# Designing a minibinder against a Thermoprotei clan AA aspartic protease

The target was a clan AA aspartic protease from Thermoprotei, possibly a single domain of the full protein. Its binding site combined loops, strands and a short helical stretch.

Target sequence: MVGRVYIPIECTRFVESFSGKVPALRVKFYNFLGEELGPLDIPIDTGFSGSIMVETEEYDFFRVGELPRELWRTYRTLTGPLPMRTARAILEVGGKKLEVFVESPYYGGGKRLVGREVLSQLVLVLDSINYETCIAETGEK

Starting binder, 93 residues: GMTLLEFMEKLYGKLKDKLKTKAAKELKKEIEKLLDELKKGKISSKEFAEELSKAVDEFKKKTDSEKDYMRFYMLARNAELYVPYLEKLSLSQ

This is the structural model for those sequences.
């Protein structure tokens, strides 16, 4: 094997955040009824161990697929436990459809994040010089 | 907490009016049969989830509607998710 190459399939521009431009993925959602939301450009956060966090108002779209409370997740944060409302949905990213958990903090304050449960299923190239996140496939040269 | 039957009836209740094609109506009949068998105790929660998944797999072969497939696929996946949780509760007693 001479070397692995990364072949971009779809690139998305970074988005504006409080801390500047950050990598993002362009995604669509399908709720339990098959209704579509998006496309949205959602920041990547490798520090988030879940699949998808959304803003409080955005979560209403997913309530039709909300899990029983017994299956809602809680994350440990520096300021204490963060209980989440949790729903099941379908995410479309890079031409693939993935099952995801869509979550929003129970007490409010949610933001758009793509977490490691989704990121671990993709090959990503971060091009900070051109401010792009690319979903890629691998090949050999 | 919520039983598998209650959870499935809640989710299926949201979908049943979407069943318009011949294939979807056949799946509706199978799902309603499985719900009735679960309600009457004729099948276990695990058996319900397995049979529901099989019914949705067969529906995939018959339907042209990706949207209908996604809806019922997610119904089956929710049943599969819930069964291990219920098994943990019974073991913890």
């Amino acid at each position: 094997m001479v070397g692995r190459v990364y072949i971009p399939i779809e690139c998305t521009r970074f988005v504006e955040s409080f801390s500047g431009k950050v990598p993002a993925l362009r995604v669509k959602f399908y709720n339990f009824l098959g209704e579509e939301l998006g496309p949205l450009d959602i920041p990547i956060d490798t520090g988030f161990s879940g699949s998808i966090m959304v803003e409080t108002e955005e979560y209403d779209f997913f309530r039709v697929g909300e899990l029983p409370r017994e299956l809602w997740r809680t994350y440990r944060t520096l300021t204490g436990p963060l209980p989440m409302r949790t729903a099941r949905a379908i995410l479309e990213v890079g031409g693939k459809k993935l099952e995801v958990f869509v979550e929003s903090p129970y007490y409010g304050g949610g933001k758009r994040l793509v977490g490691r449960e989704v990121l671990s299923q993709l090959v990503l190239v971060l091009d900070s010089i051109n401010y792009e996140t690319c979903i890629a496939e691998t090949g050999e040269k | 907490g919520m039983t598998l039957l209650e959870f499935m009836e809640k989710l299926y209740g949201k979908l049943k009016d979407k069943l318009k094609t011949k294939a979807a109506k056949e799946l509706k009949k199978e799902i309603e049969k499985l719900l009735d068998e679960l309600k009457k105790g004729k099948i276990s929660s695990k058996e319900f989830a397995e049979e529901l998944s099989k019914a949705v797999d067969e529906f995939k072969k018959k339907t042209d509607s990706e949207k209908d497939y996604m809806r019922f696929y997610m119904l089956a996946r929710n049943a599969e998710l819930y069964v291990p949780y219920l098994e943990k509760l019974s073991l913890s007693q």

The site offered hydrophobic side chains (target F32, L33, L67, P68, L71, I90 and F101) beside charged ones (R88, K97 and E99), and the binder faced it mainly with helices 1 and 4. Every structure and outcome here was computed, and none was measured. Each candidate added binder mutations to the reference, the best design up to that point.

## Helices 1 and 4 across the site

Candidate 1 was M2E/Y73L/Y82F. Binder M2 had touched target P68, Y73 had hydrogen-bonded to target E99, and Y82 had rested on target P68 and L71. The predicted verdict on binding was favorable, and this became the reference. Binder E2 made a backbone hydrogen bond with target E70, L73 kept only packing against E99, and F82 retained its predecessor's partners. Binder R77 also gained a backbone hydrogen bond with target R88. Neither tyrosine hydroxyl seemed essential, though no single mutation could be credited.

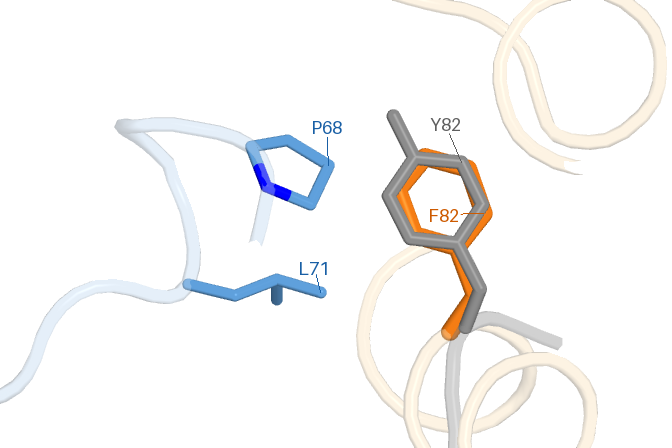
Y82F beside target P68 and L71, with the old side chain gray, the new one orange and target residues blue. Throughout, dashed lines are the polar contacts of just the one model drawn; a bond that most other predictions lack is treated as absent in the text.

Candidate 2, F7I/M74Y/F82M, replaced binder F7, which lay on target L67 and P68; M74, nestled among target N31, F32, R88, A89 and I90; and F82, on target P68 and L71. The prediction, in short, was much worse. No reliable complex emerged. A rigid tyrosine may not have fitted where methionine could bend, although two aromatic contacts were removed as well.

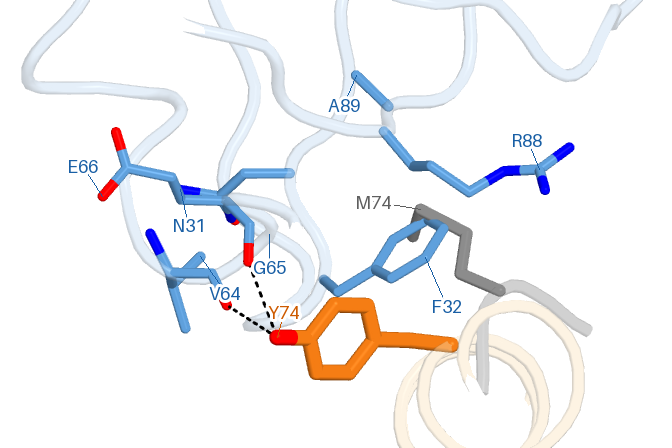
M74Y among target residues including F32, R88 and A89.

Candidate 3, F7V/K14L/M74W, changed binder F7 and M74 again, along with K14, which hydrogen-bonded to the backbone of target V64. It seemed to diminish predicted affinity sharply, leaving the binder's placement uncertain. Leucine could not supply that hydrogen bond, and tryptophan may have crowded methionine's niche.

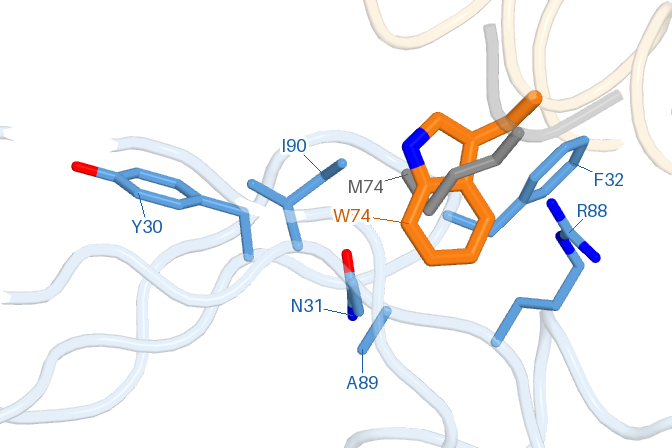
M74W with target F32, R88 and I90.

Candidate 4 was L15V/R77G/N78G. Binder L15 touched target F32, R77 formed a salt bridge with target E99, and N78 hydrogen-bonded to target R88. As modeled, it severely impaired binding and gave no dependable pose. Adjacent glycines removed both polar side chains and probably destabilized helix 4.

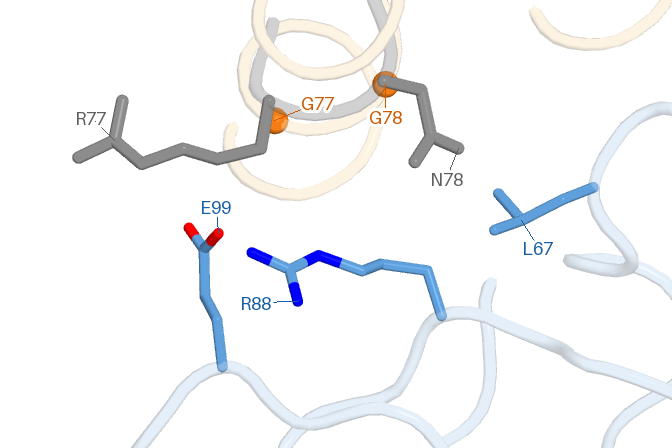
R77G and N78G near target L67, R88 and E99.

Candidate 5, F7R/R71A/R77Q, altered binder F7 on target L67 and P68, R77 at the salt bridge, and R71, which hydrogen-bonded to the backbone of target L33. The predicted effect was strongly detrimental, with no well-defined complex. Charge on a hydrophobic patch and the removal of both original arginines were each plausible causes.

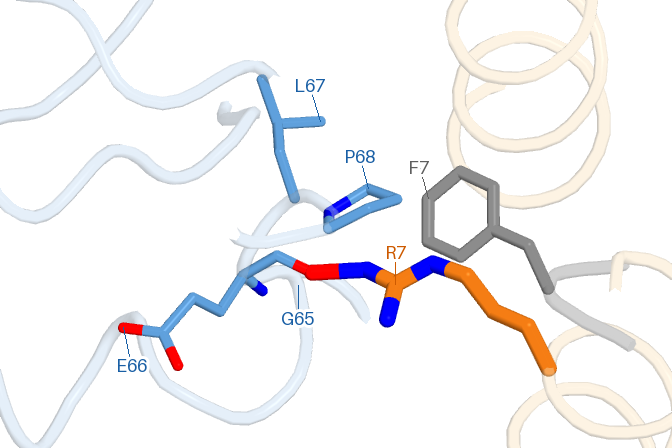
F7R beside target G65, E66, L67 and P68.

Candidate 6, R71Y/L73M/M74A, replaced the binder residues facing target L33, E99 and the niche between F32 and I90, respectively. Binding was evaluated computationally and suffered badly. The binder could not be placed with confidence, perhaps because alanine left the niche largely empty.

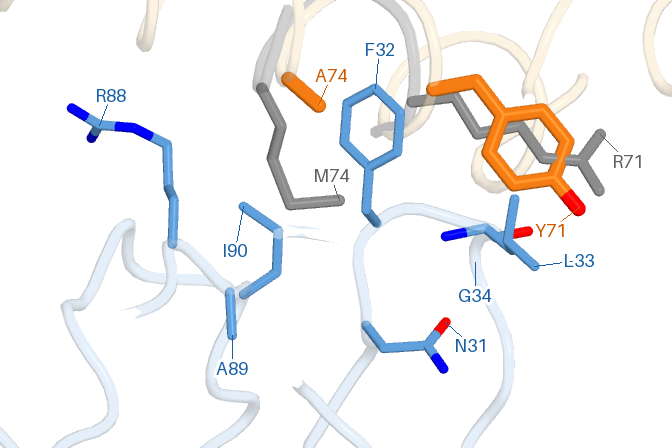
M74A and R71Y, laid onto the reference pose, near target F32, L33 and I90.

## The F32 loop and the L71–F101 patch

Candidate 7 was L11I/L75M/L81R. Binder L11 and L75 both leaned on target F32, while L81 contacted target L67, L71 and F101. The computed verdict was highly unfavorable, and the pose was unresolved. Arginine would have brought positive charge near target R88, while the other mutations may have disturbed the fit around F32.

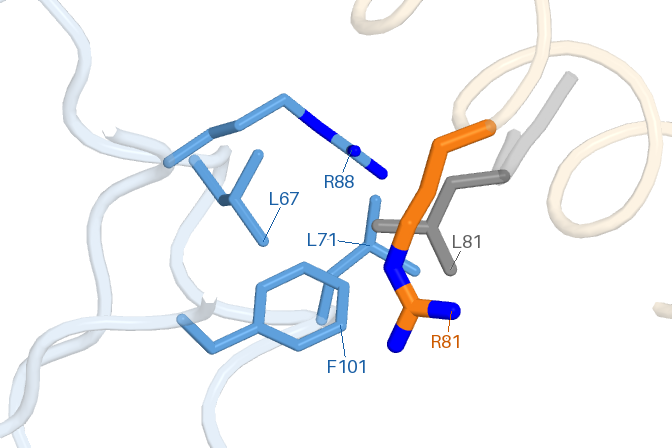
L81R with target L67, L71, R88 and F101.

Candidate 8, R77M/L81K/Y85M, changed the binder's salt-bridging R77, L81 on the same patch, and Y85, which lay against target E70 and L71. Summed up, predicted binding was far worse. No convincing complex formed, possibly because the charge pairing with target E99 was gone and another cation approached R88.

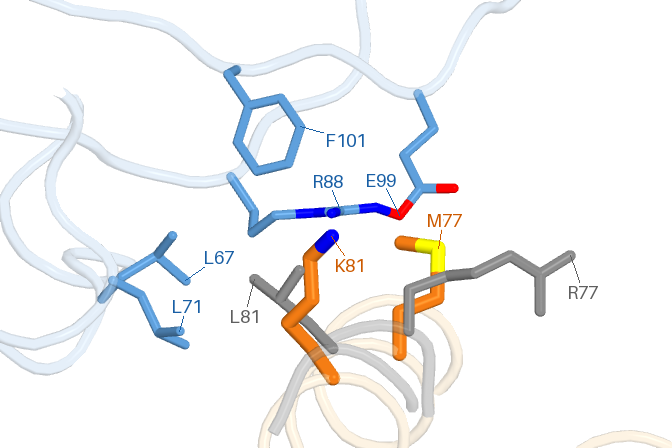
L81K and R77M near target L71, R88, E99 and F101.

Candidate 9, L11V/L73F/L81M, exchanged the binder leucines touching target F32, E99 and the L71–F101 patch. Predicted affinity fell steeply, with no trustworthy pose. All the replacements were hydrophobic, so shape may have mattered, but the contacts did not single out a cause.

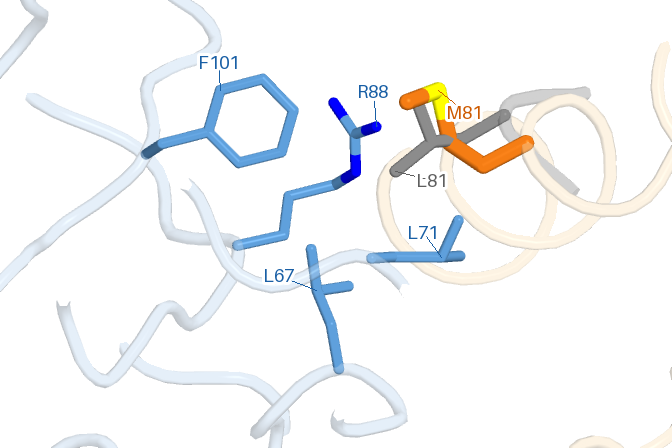
L81M, laid onto the reference pose, with target L67, L71, R88 and F101.

Candidate 10, L11M/R77H, revisited binder L11 on target F32 and R77 against target R88 and E99. The model appeared to leave binding about the same, so the reference stayed. Binder M11 kept F32 and reached target G65, while H77 lost R88 and traded the salt bridge for a hydrogen bond to E99. That polar link may have been an adequate substitute.

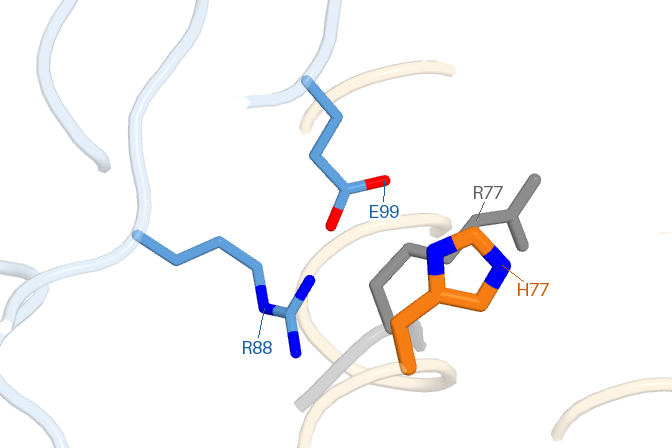
R77H beside target R88 and E99.

## The G65–P68 loop and the neighboring strands

Candidate 11 was F7Y/V83A. Binder F7 lay on target L67 and P68, whereas V83 had no lasting target contact. The predicted effect was favorable, and both mutations were carried forward. Binder Y7 preserved the ring packing and added a hydrogen bond to the backbone of target E66. This was the likeliest source of the gain, although V83A was not tested separately.

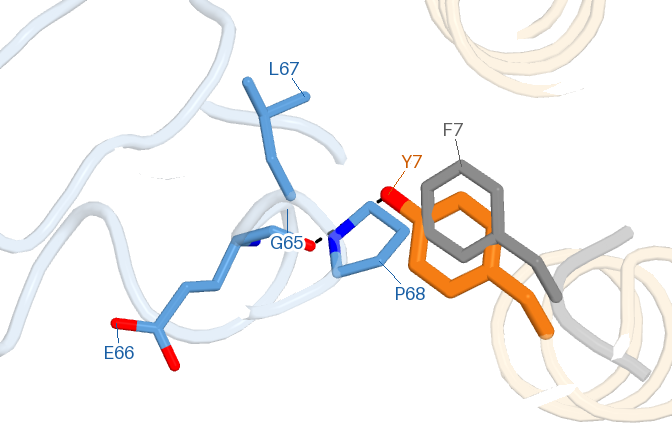
F7Y with target G65, E66, L67 and P68.

Candidate 12, E9Q/L81Q, changed binder E9, which made no steady contact, and L81, on target L67, L71 and F101. In the computed evaluation it neither helped nor hurt appreciably, and it was not kept. Binder Q81 lost L67, retained L71 and F101, and hydrogen-bonded to target R88, plausibly trading packing for a polar contact.

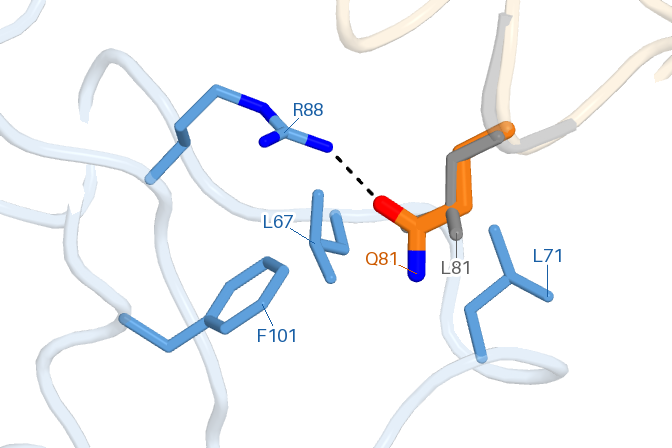
L81Q among target L67, L71, R88 and F101.

Candidate 13 was E2D/M74Q. Binder E2 by then only grazed target P68 and E70, while M74 filled its niche. The predicted verdict was strongly unfavorable. Binder D2 still brushed E70, and Q74 kept target F32, R88 and I90 but lost N31 and A89. Given how little position 2 touched, a polar amide in a largely hydrophobic niche was the more probable cause.

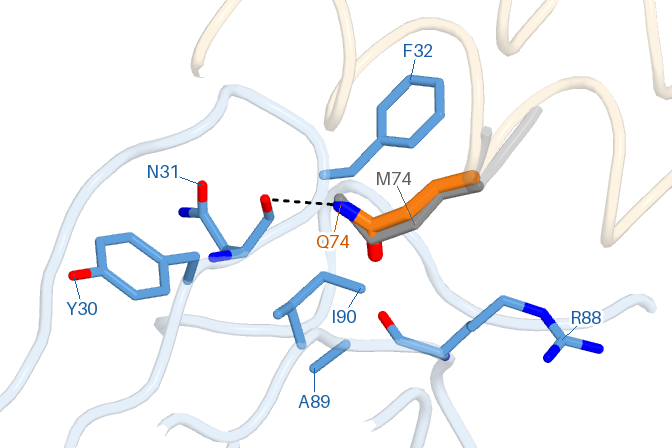
M74Q with target N31, F32, R88, A89 and I90.

Candidate 14, L11Y/L73S/R77H, replaced binder L11 on target F32, and L73 and R77, both against target E99. In brief, the prediction was much worse, without a credible pose. R77H had been tolerated in candidate 10, so suspicion fell on the bulky tyrosine, the small serine or the combination.

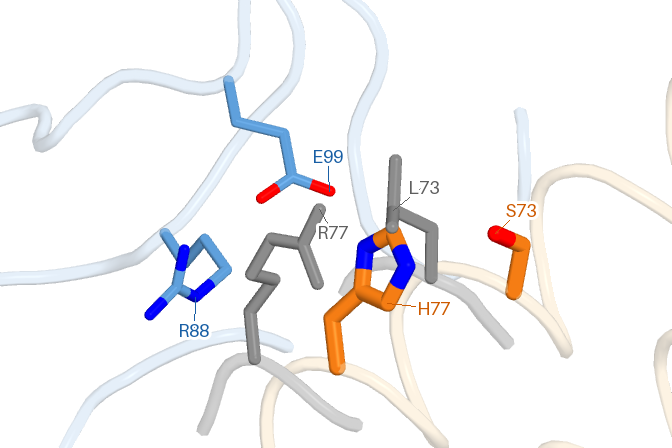
R77H and L73S beside target R88 and E99.

Candidate 15, Y7L/K67S/M74W, altered binder Y7 on the target's E66–P68 stretch, K67 against target G34, and M74 in its niche. It seemed to cut predicted affinity heavily, and the binding mode was uncertain. As in candidate 3, loss of the ring at 7 accompanied tryptophan at 74, so their effects could not be separated.

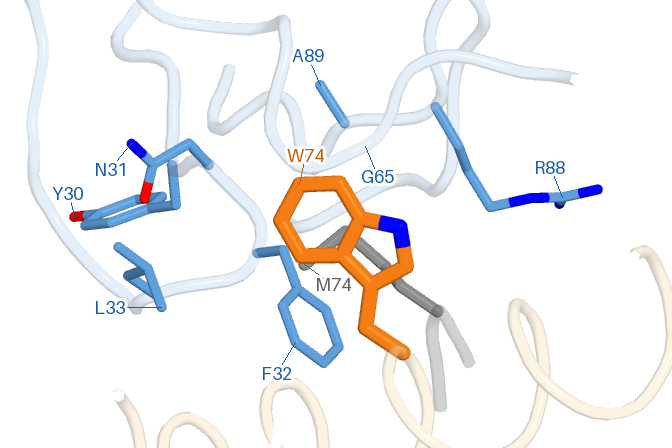
M74W near target Y30, F32, R88 and A89.

Candidate 16 was K25L/L81Q/F82Y. Binder K25 had no steady contact, L81 touched target L67, L71 and F101, and F82 touched target P68 and L71. Modeled binding appeared essentially unaffected, and the reference stood. Binder Q81 again exchanged L67 for a hydrogen bond to target R88, and Y82 packed as phenylalanine had, suggesting that either ring would serve.

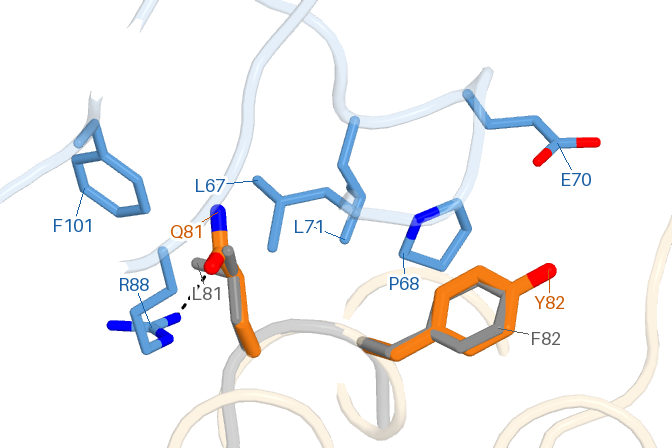
L81Q and F82Y with target P68, L71, R88 and F101.

Candidate 17, Y7R/K18H/M70P, replaced binder Y7 on target L67 and P68, K18 on target L33, and M70 on target Y30, I90 and K97. The predicted effect was severely detrimental, and no reliable pose remained. Proline probably disrupted helix 4, and arginine again removed the ring at 7.

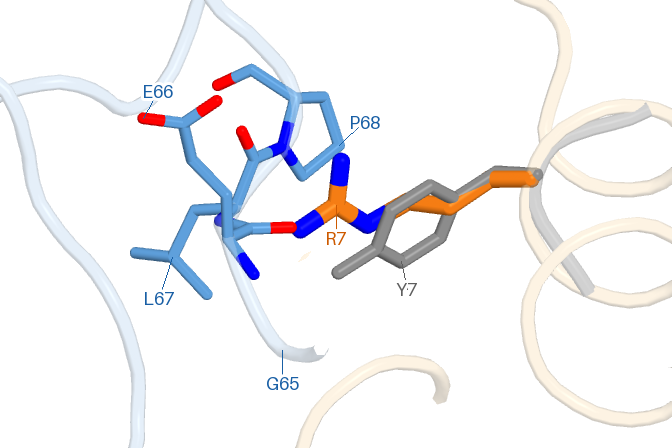
Y7R, laid onto the reference pose, beside target E66, L67 and P68.

## Position 81 and the binder's periphery

Candidate 18, L19V/L81Q/P84A, changed binder L81 on the L71–F101 patch, plus L19 and P84, neither in steady contact with the target. On evaluation it helped predicted binding and became the reference. Binder Q81 again hydrogen-bonded to target R88 and gave up L67, while F82 lost target L71. Since earlier L81Q candidates had been neutral, the gain may have come from the other mutations, perhaps by relieving helix 4 of a proline.

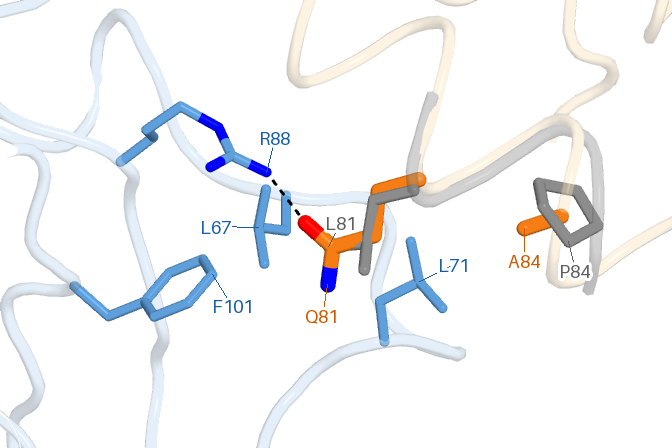
L81Q with target L67, L71, R88 and F101.

Candidate 19, K28M/D36K/S90A, changed binder residues in helices 2 and 4 that had no persistent target contact. The predicted verdict was favorable, and the mutations were kept. The new side chains made no steady contact either, so the interface did not explain the gain.

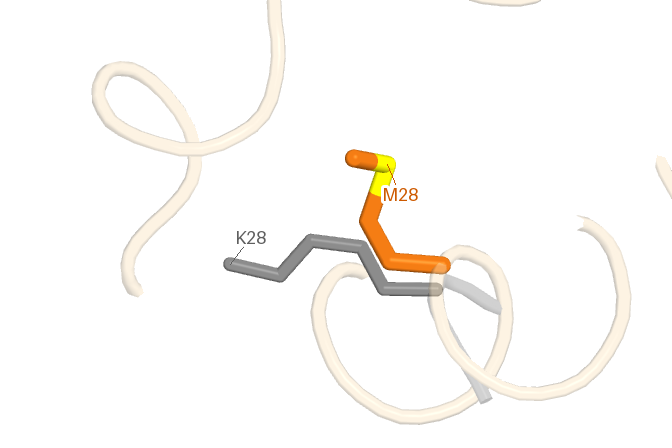
K28M, with no target residue close enough to be drawn.

## The interface as a whole

Candidate 19 was the best design, predicted to bind far better than the start and with a confidently modeled interface. It carried M2E/F7Y/L19V/K28M/D36K/Y73L/L81Q/Y82F/V83A/P84A/S90A.

Final sequence: GETLLEYMEKLYGKLKDKVKTKAAKELMKEIEKLLKELKKGKISSKEFAEELSKAVDEFKKKTDSEKDYMRFLMLARNAEQFAAYLEKLALSQ

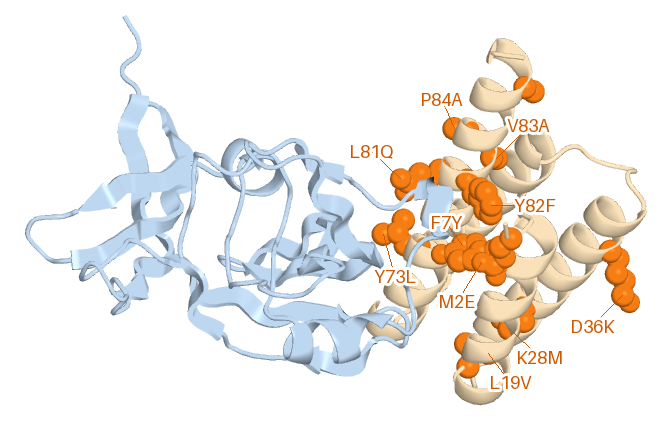
The final complex, with the target pale blue, the binder pale orange and side chains that differ from the start as orange spheres.

The predictions favored a flexible, hydrophobic methionine at binder position 74, between target F32 and I90, and an aromatic ring at 7 over target L67 and P68, preferably tyrosine for its bond to the target backbone. Binder L11, L15 and L75 covered target F32, with methionine tolerated at 11, while M70 lay on target Y30 and I90. Aromatics at 82 and 85 covered target P68 and L71.

Around this core, the favored designs paired binder R77 with target E99, though histidine was tolerated once, and binder E66 with target K97. Binder K14 and R71 bonded to the target backbone, and N78 to target R88. Position 81 accepted leucine or glutamine, and 73 favored leucine or the original tyrosine.

Most mutations were tested in groups, so individual blame remained tentative. The predictions argued against replacing binder M74, losing the ring at 7, placing positive charge at 81 near target R88, and introducing glycine or proline into helix 4.